The target is a DUF7674 domain-containing protein from Spirosoma.

Target sequence: MRTTIDQTNLRQLLAEQIPEAAATFKALPGGTSVFVTLHKLCEVTSVLAHQNRFRAVKHCLLAAEDLLLHAEPRISNAVCSVYVFQLSRLLDKRDARAEVIHYLLPKALRAEYRRQITSCLP

Starting nanobody, numbered sequentially along the chain: QVQLAETGGGLVQPGGARTLSCAASESDFIFDFMGWYRQAPGKPRELVAEIVALGGTFYGDSLKGRFTISRDNAANTVNLQMNNLAPEDTALYYCNADNLSDSDAGYYWGQGTQVTVSS

Every structure and outcome here is computed, and none has been measured.

What happens if the nanobody takes D32W in CDR1 and L54H in CDR2? The calculation disfavors the pair. In the starting design, our baseline, binder Asp32 hydrogen-bonds to target Tyr103, and binder Leu54 packs against that same ring. The variant has no reliable placement, perhaps because two new rings crowd the site.

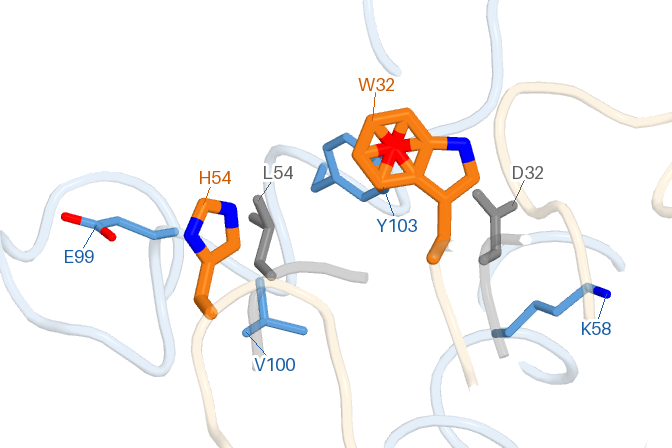
D32W and L54H near target Lys58, Val100 and Tyr103, with old side chains gray, new ones orange and target residues blue. Each close-up shows one of several predicted models, with close polar atoms joined by dashes; the text goes by what most predictions agree on, which may be fewer bonds.

How about G56L in CDR2 with L100F in CDR3? The calculation has no real preference, so the baseline stays. Binder Gly56 only grazes target Phe54, whereas leucine rests on it and on target Ala96 and Arg97. Binder Phe100 keeps the leucine's contact with target Lys58 and adds Leu62. But binder Ala53 and Leu54 leave target Tyr103, and binder Val52 leaves target Val100, which may cancel the gains.

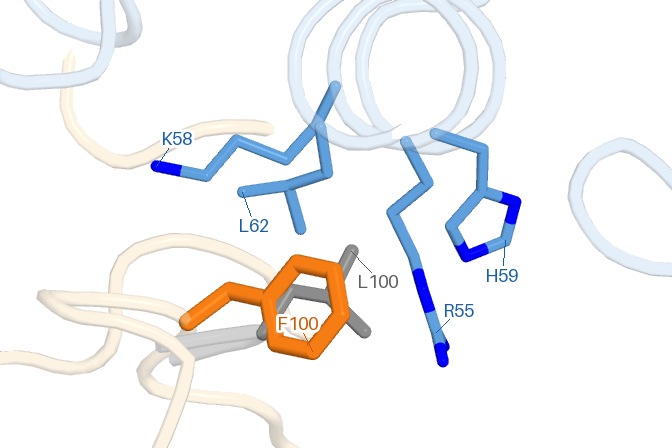
L100F beside target Arg55, Lys58, His59 and Leu62.

Suppose we combine F33G and L100P? This step is disfavored. Binder Phe33, in CDR1, lies against target Phe54, Arg55, Lys58 and Leu104, and binder Leu100 also touches that lysine. Glycine removes the ring and proline constrains the backbone; either could explain why the model cannot settle on a pose.

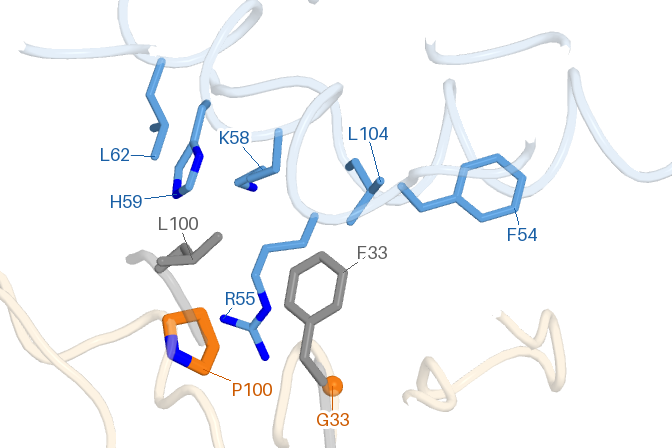
F33G and L100P on the baseline pose, near target Phe54, Arg55, Lys58 and Leu104.

What do F33P, V52I and L100F do together? They too are disfavored, and the docking becomes uncertain. Binder Val52 normally nestles against target Phe54, Val100 and Tyr103, where isoleucine needs more room. Since L100F is tolerated alongside G56L, suspicion falls on that extra bulk or on the loss of binder Phe33.

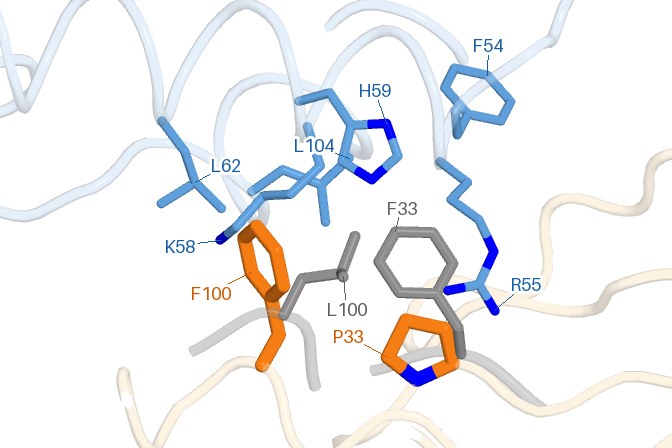
F33P and L100F on the baseline pose, near target Phe54, Lys58 and Leu62.

What if CDR2 takes A53S, L54Q and G56R? The calculation favors the baseline over this trio. Binder Ala53 and Leu54 offer nonpolar surface to target Tyr103, and binder Gly56 sits by target Phe54. Polar replacements may suit these rings poorly, though without a dependable pose that remains an inference.

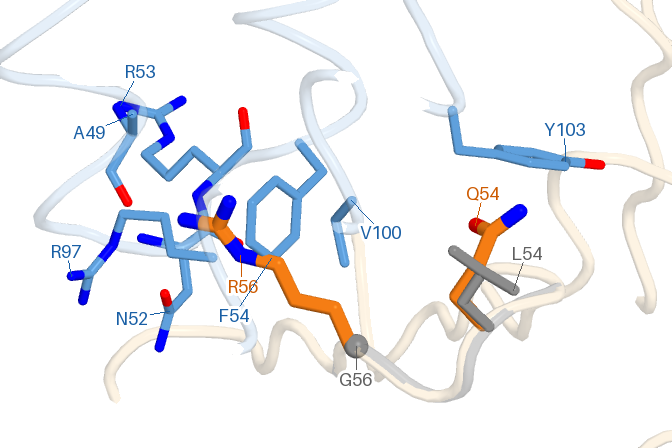
L54Q and G56R on the baseline pose, near target Phe54, Arg97 and Tyr103.

How does F33L fare with A53P? It is disfavored, with no convincing binding mode. Leucine is hydrophobic but lacks the flat face of binder Phe33, which suits both target Phe54 and the long side chains of target Arg55 and Lys58. Proline could also distort CDR2 where binder Ala53 meets target Tyr103.

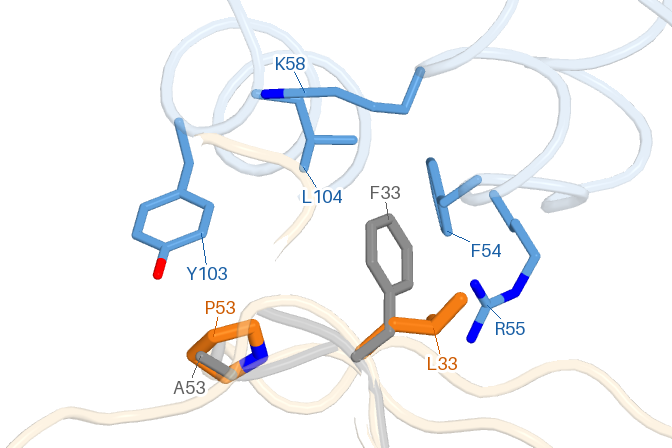
F33L and A53P on the baseline pose, near target Phe54, Lys58 and Tyr103.

And D32A with L100F? The calculation disfavors this combination and cannot place it securely. Alanine cannot make the hydrogen bond from binder Asp32 to target Tyr103. That is the likelier cause, since binder Phe100 has already been accommodated beside target Lys58, albeit with a different companion change.

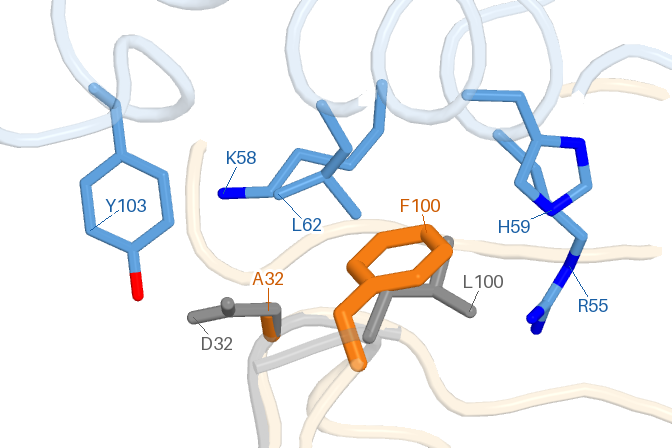
D32A and L100F on the baseline pose, near target Lys58, Leu62 and Tyr103.

What follows from G56R together with D98T and N99Y in CDR3? Again the variant is disfavored, and its pose is unresolved. Binder Asp98 forms a salt bridge with target Arg55, which neutral threonine cannot replace. Binder Gly56 and Asn99 make only glancing contacts, so their larger replacements might add crowding.

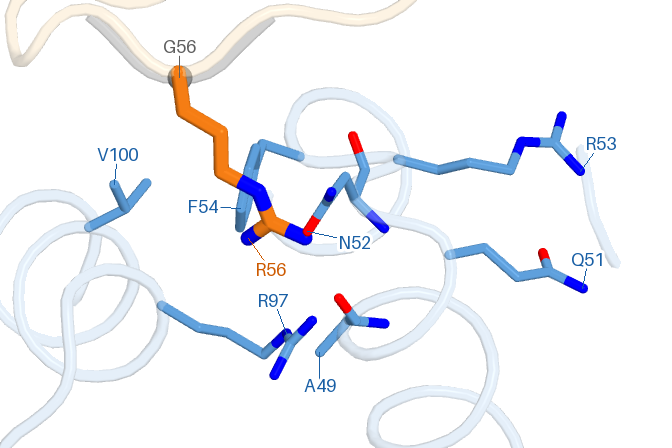
G56R on the baseline pose, near target Arg53, Phe54 and Arg97.

Now, what about F33Q and F58N? The pair is disfavored. Binder Phe58, in CDR2, leans on the target loop at Asn52 and Arg53, while binder Phe33 covers the neighboring helical surface. Exchanging both rings for amides plausibly removes too much packing, and no trustworthy pose emerges.

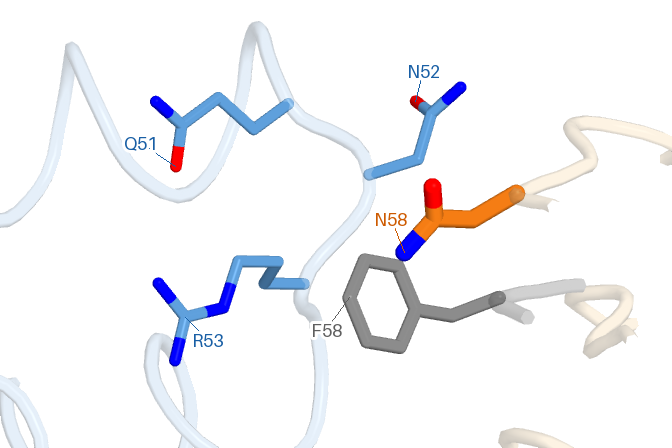
F58N beside target Gln51, Asn52 and Arg53.

Where do L54A and the CDR3 change S103R take us? They are strongly favored by the calculation, and the variant becomes the baseline. Where binder Leu54 packs on target Tyr103, alanine reaches both that ring and target Val100, suggesting that a smaller side chain lets the loop sit closer. Neither serine nor arginine at binder position 103 has a persistent contact here, but the paired changes must share the credit.

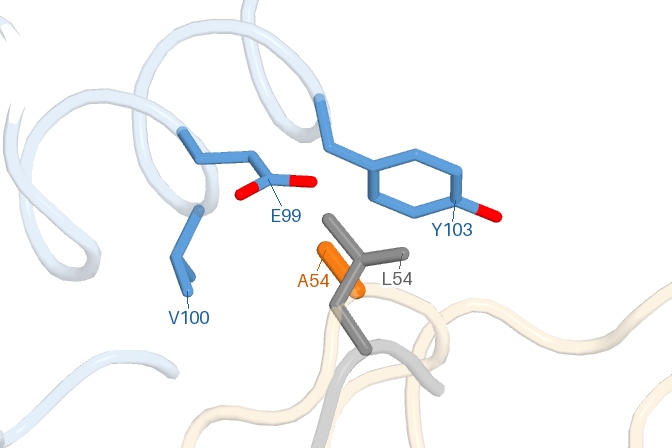
L54A beside target Glu99, Val100 and Tyr103.

What comes of adding F31W in CDR1 and Y107E in CDR3? The calculation favors them, and both are carried forward. Binder residue 31 merely brushes target Tyr103 with either ring, and binder residue 107 has no lasting contact before or after. The contacts do not explain this gain.

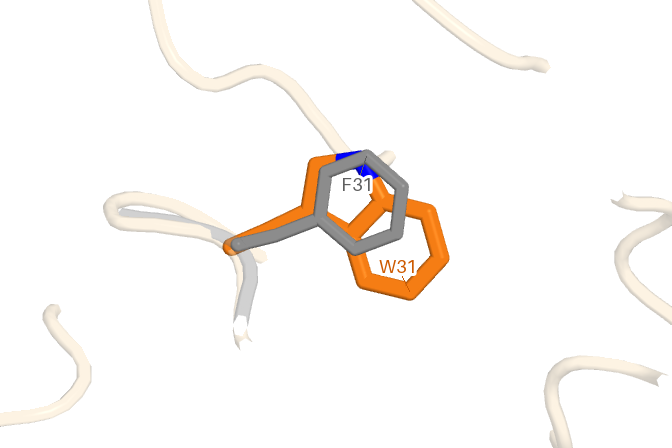
F31W, with no target residue close enough to be drawn.

How does the design respond to F58Q, N99D and S101K? This step is favored, and all three enter the baseline. Binder Gln58 keeps the contact with target Arg53 but gives up Asn52. Binder residue 99 loses its faint touch on target Lys58, and binder residue 101 stays unengaged. Their neighbors gain, however: binder Leu100 now packs against target Arg55, and binder Asp102 forms a salt bridge with target Lys58. The benefit may come from a rearranged CDR3.

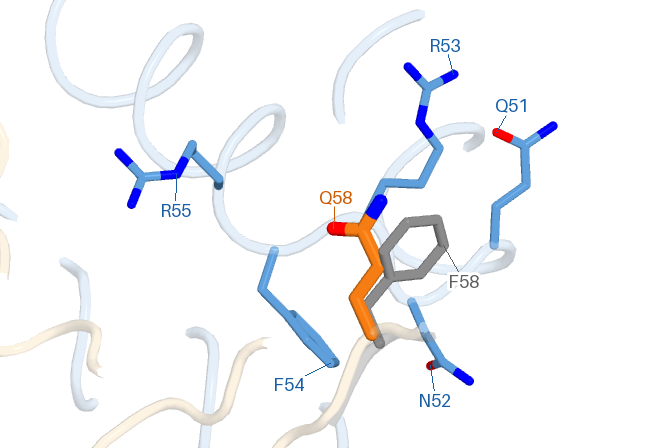
F58Q beside target Asn52, Arg53 and Phe54.

What would D32L and G56L do to this baseline? The calculation strongly disfavors them. By now binder Asp32 has a salt bridge to target Lys58 as well as its hydrogen bond to Tyr103. Leucine still packs on target Tyr103 and Leu104 but supplies neither polar bond. Binder Leu56 reaches target Phe54, Ala96 and Arg97, while the pose shifts, separating binder Phe33 from target Lys58 and binder Val52 from target Phe54 and Tyr103. New peripheral contacts apparently cannot repay these central losses.

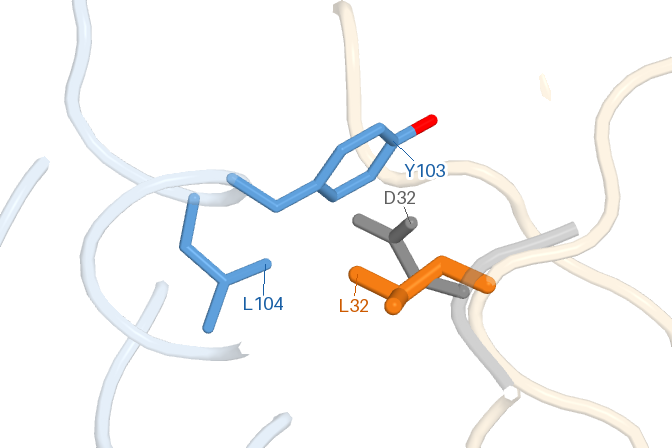
D32L beside target Tyr103 and Leu104, with the baseline overlaid on the variant's pose.

What if T57A, in CDR2, joins D32L and G56L? The result is heavily disfavored against the baseline. Binder Thr57 only skims target Asn52 and Phe54; alanine makes a backbone hydrogen bond to Asn52, as threonine also does in the preceding variant. Binder Arg103 gains a salt bridge to target Asp66. Yet the polar bonds of binder Asp32 are gone, the pose moves, and binder Phe33 slips off target Lys58 and Leu104.

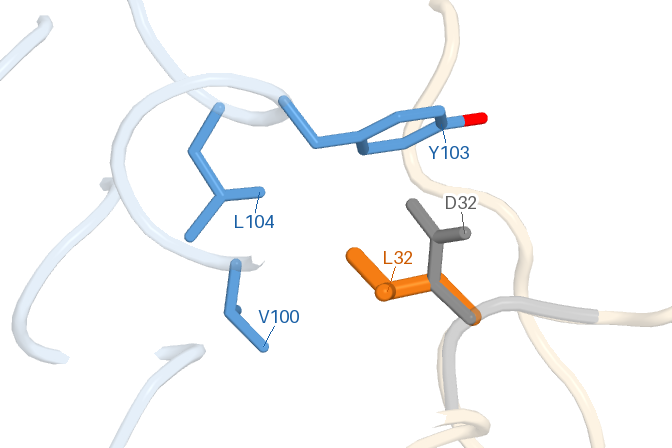
D32L beside target Val100, Tyr103 and Leu104, with the baseline overlaid on the variant's pose.

Suppose D32L is paired with L100G? This is also strongly disfavored, with no credible pose. Both changes withdraw a partner from target Lys58: the charge of binder Asp32, and the hydrocarbon of binder Leu100, which also covers target Arg55. The drop thus does not require G56L.

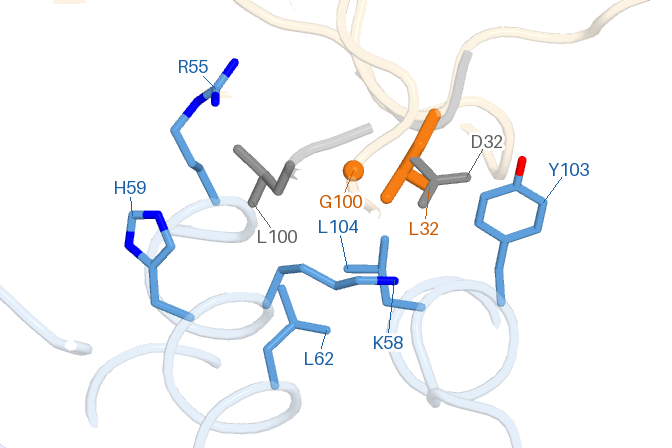
D32L and L100G on the baseline pose, near target Arg55, Lys58 and Tyr103.

How do D32L, G56L and D102G fare? The baseline is favored by a wide margin. Binder Asp102 pairs with target Lys58 and packs against Leu62, whereas glycine hardly reaches the lysine, which now loses both acidic partners. Binder Leu56 again spreads over target Phe54, Ala96 and Arg97, but in the displaced pose binder Phe33 and Val52 lose part of their packing.

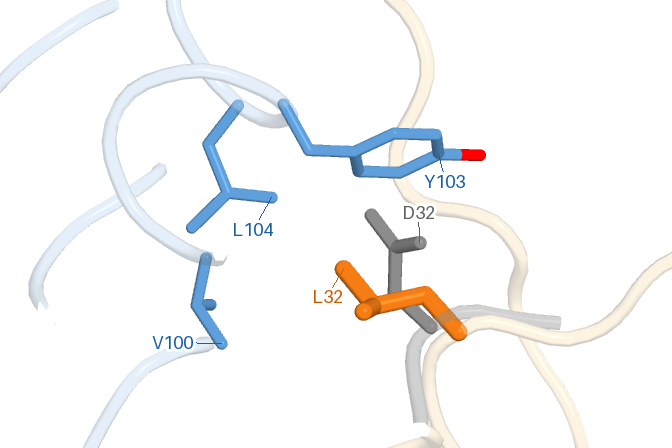
D32L near target Val100, Tyr103 and Leu104, with the baseline overlaid on the variant's pose.

The best design therefore carries F31W, L54A, F58Q, N99D, S101K, S103R and Y107E. It is strongly favored over the start, and its interface is confidently predicted.

Final sequence: QVQLAETGGGLVQPGGARTLSCAASESDFIWDFMGWYRQAPGKPRELVAEIVAAGGTQYGDSLKGRFTISRDNAANTVNLQMNNLAPEDTALYYCNADDLKDRDAGEYWGQGTQVTVSS

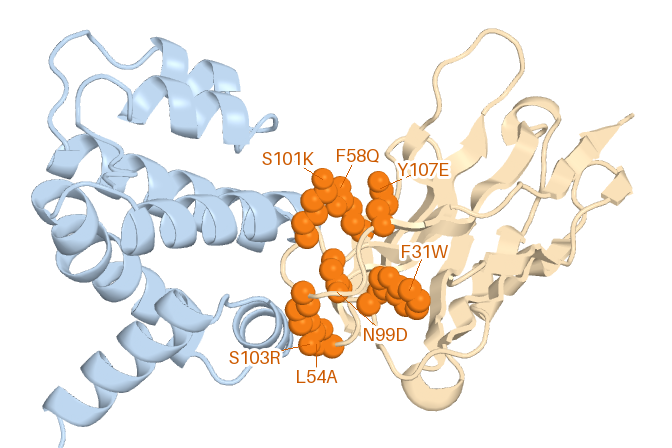
The final complex, with the target pale blue, the binder pale orange and side chains that differ from the start as orange spheres.

So what does this target want from a binder? The predictions favor a close nonpolar fit against target Phe54, Val100, Tyr103 and Leu104, supplied by an aromatic ring at binder position 33 and compact side chains at binder Val52, Ala53 and Ala54. They also favor acidic partners for the target's positive charges: binder Glu50 and Asp98 for Arg55, helped by a hydrogen bond from binder Asn96, and binder Asp32 and Asp102 for Lys58. Binder Leu100 adds hydrophobic cover over both. Target Tyr103 is hydrogen-bonded by binder Asp32 and, in the final model, binder Arg103, while at the edge binder Gln58 suffices against target Arg53.

What should we avoid? Every variant that replaces binder Asp32 or Phe33 is disfavored, as is every one that introduces proline, although each carries other changes too. Extra bulk at binder position 56 never brings a net gain. The predictions favor preserving the central packing and salt bridges over reaching for more surface.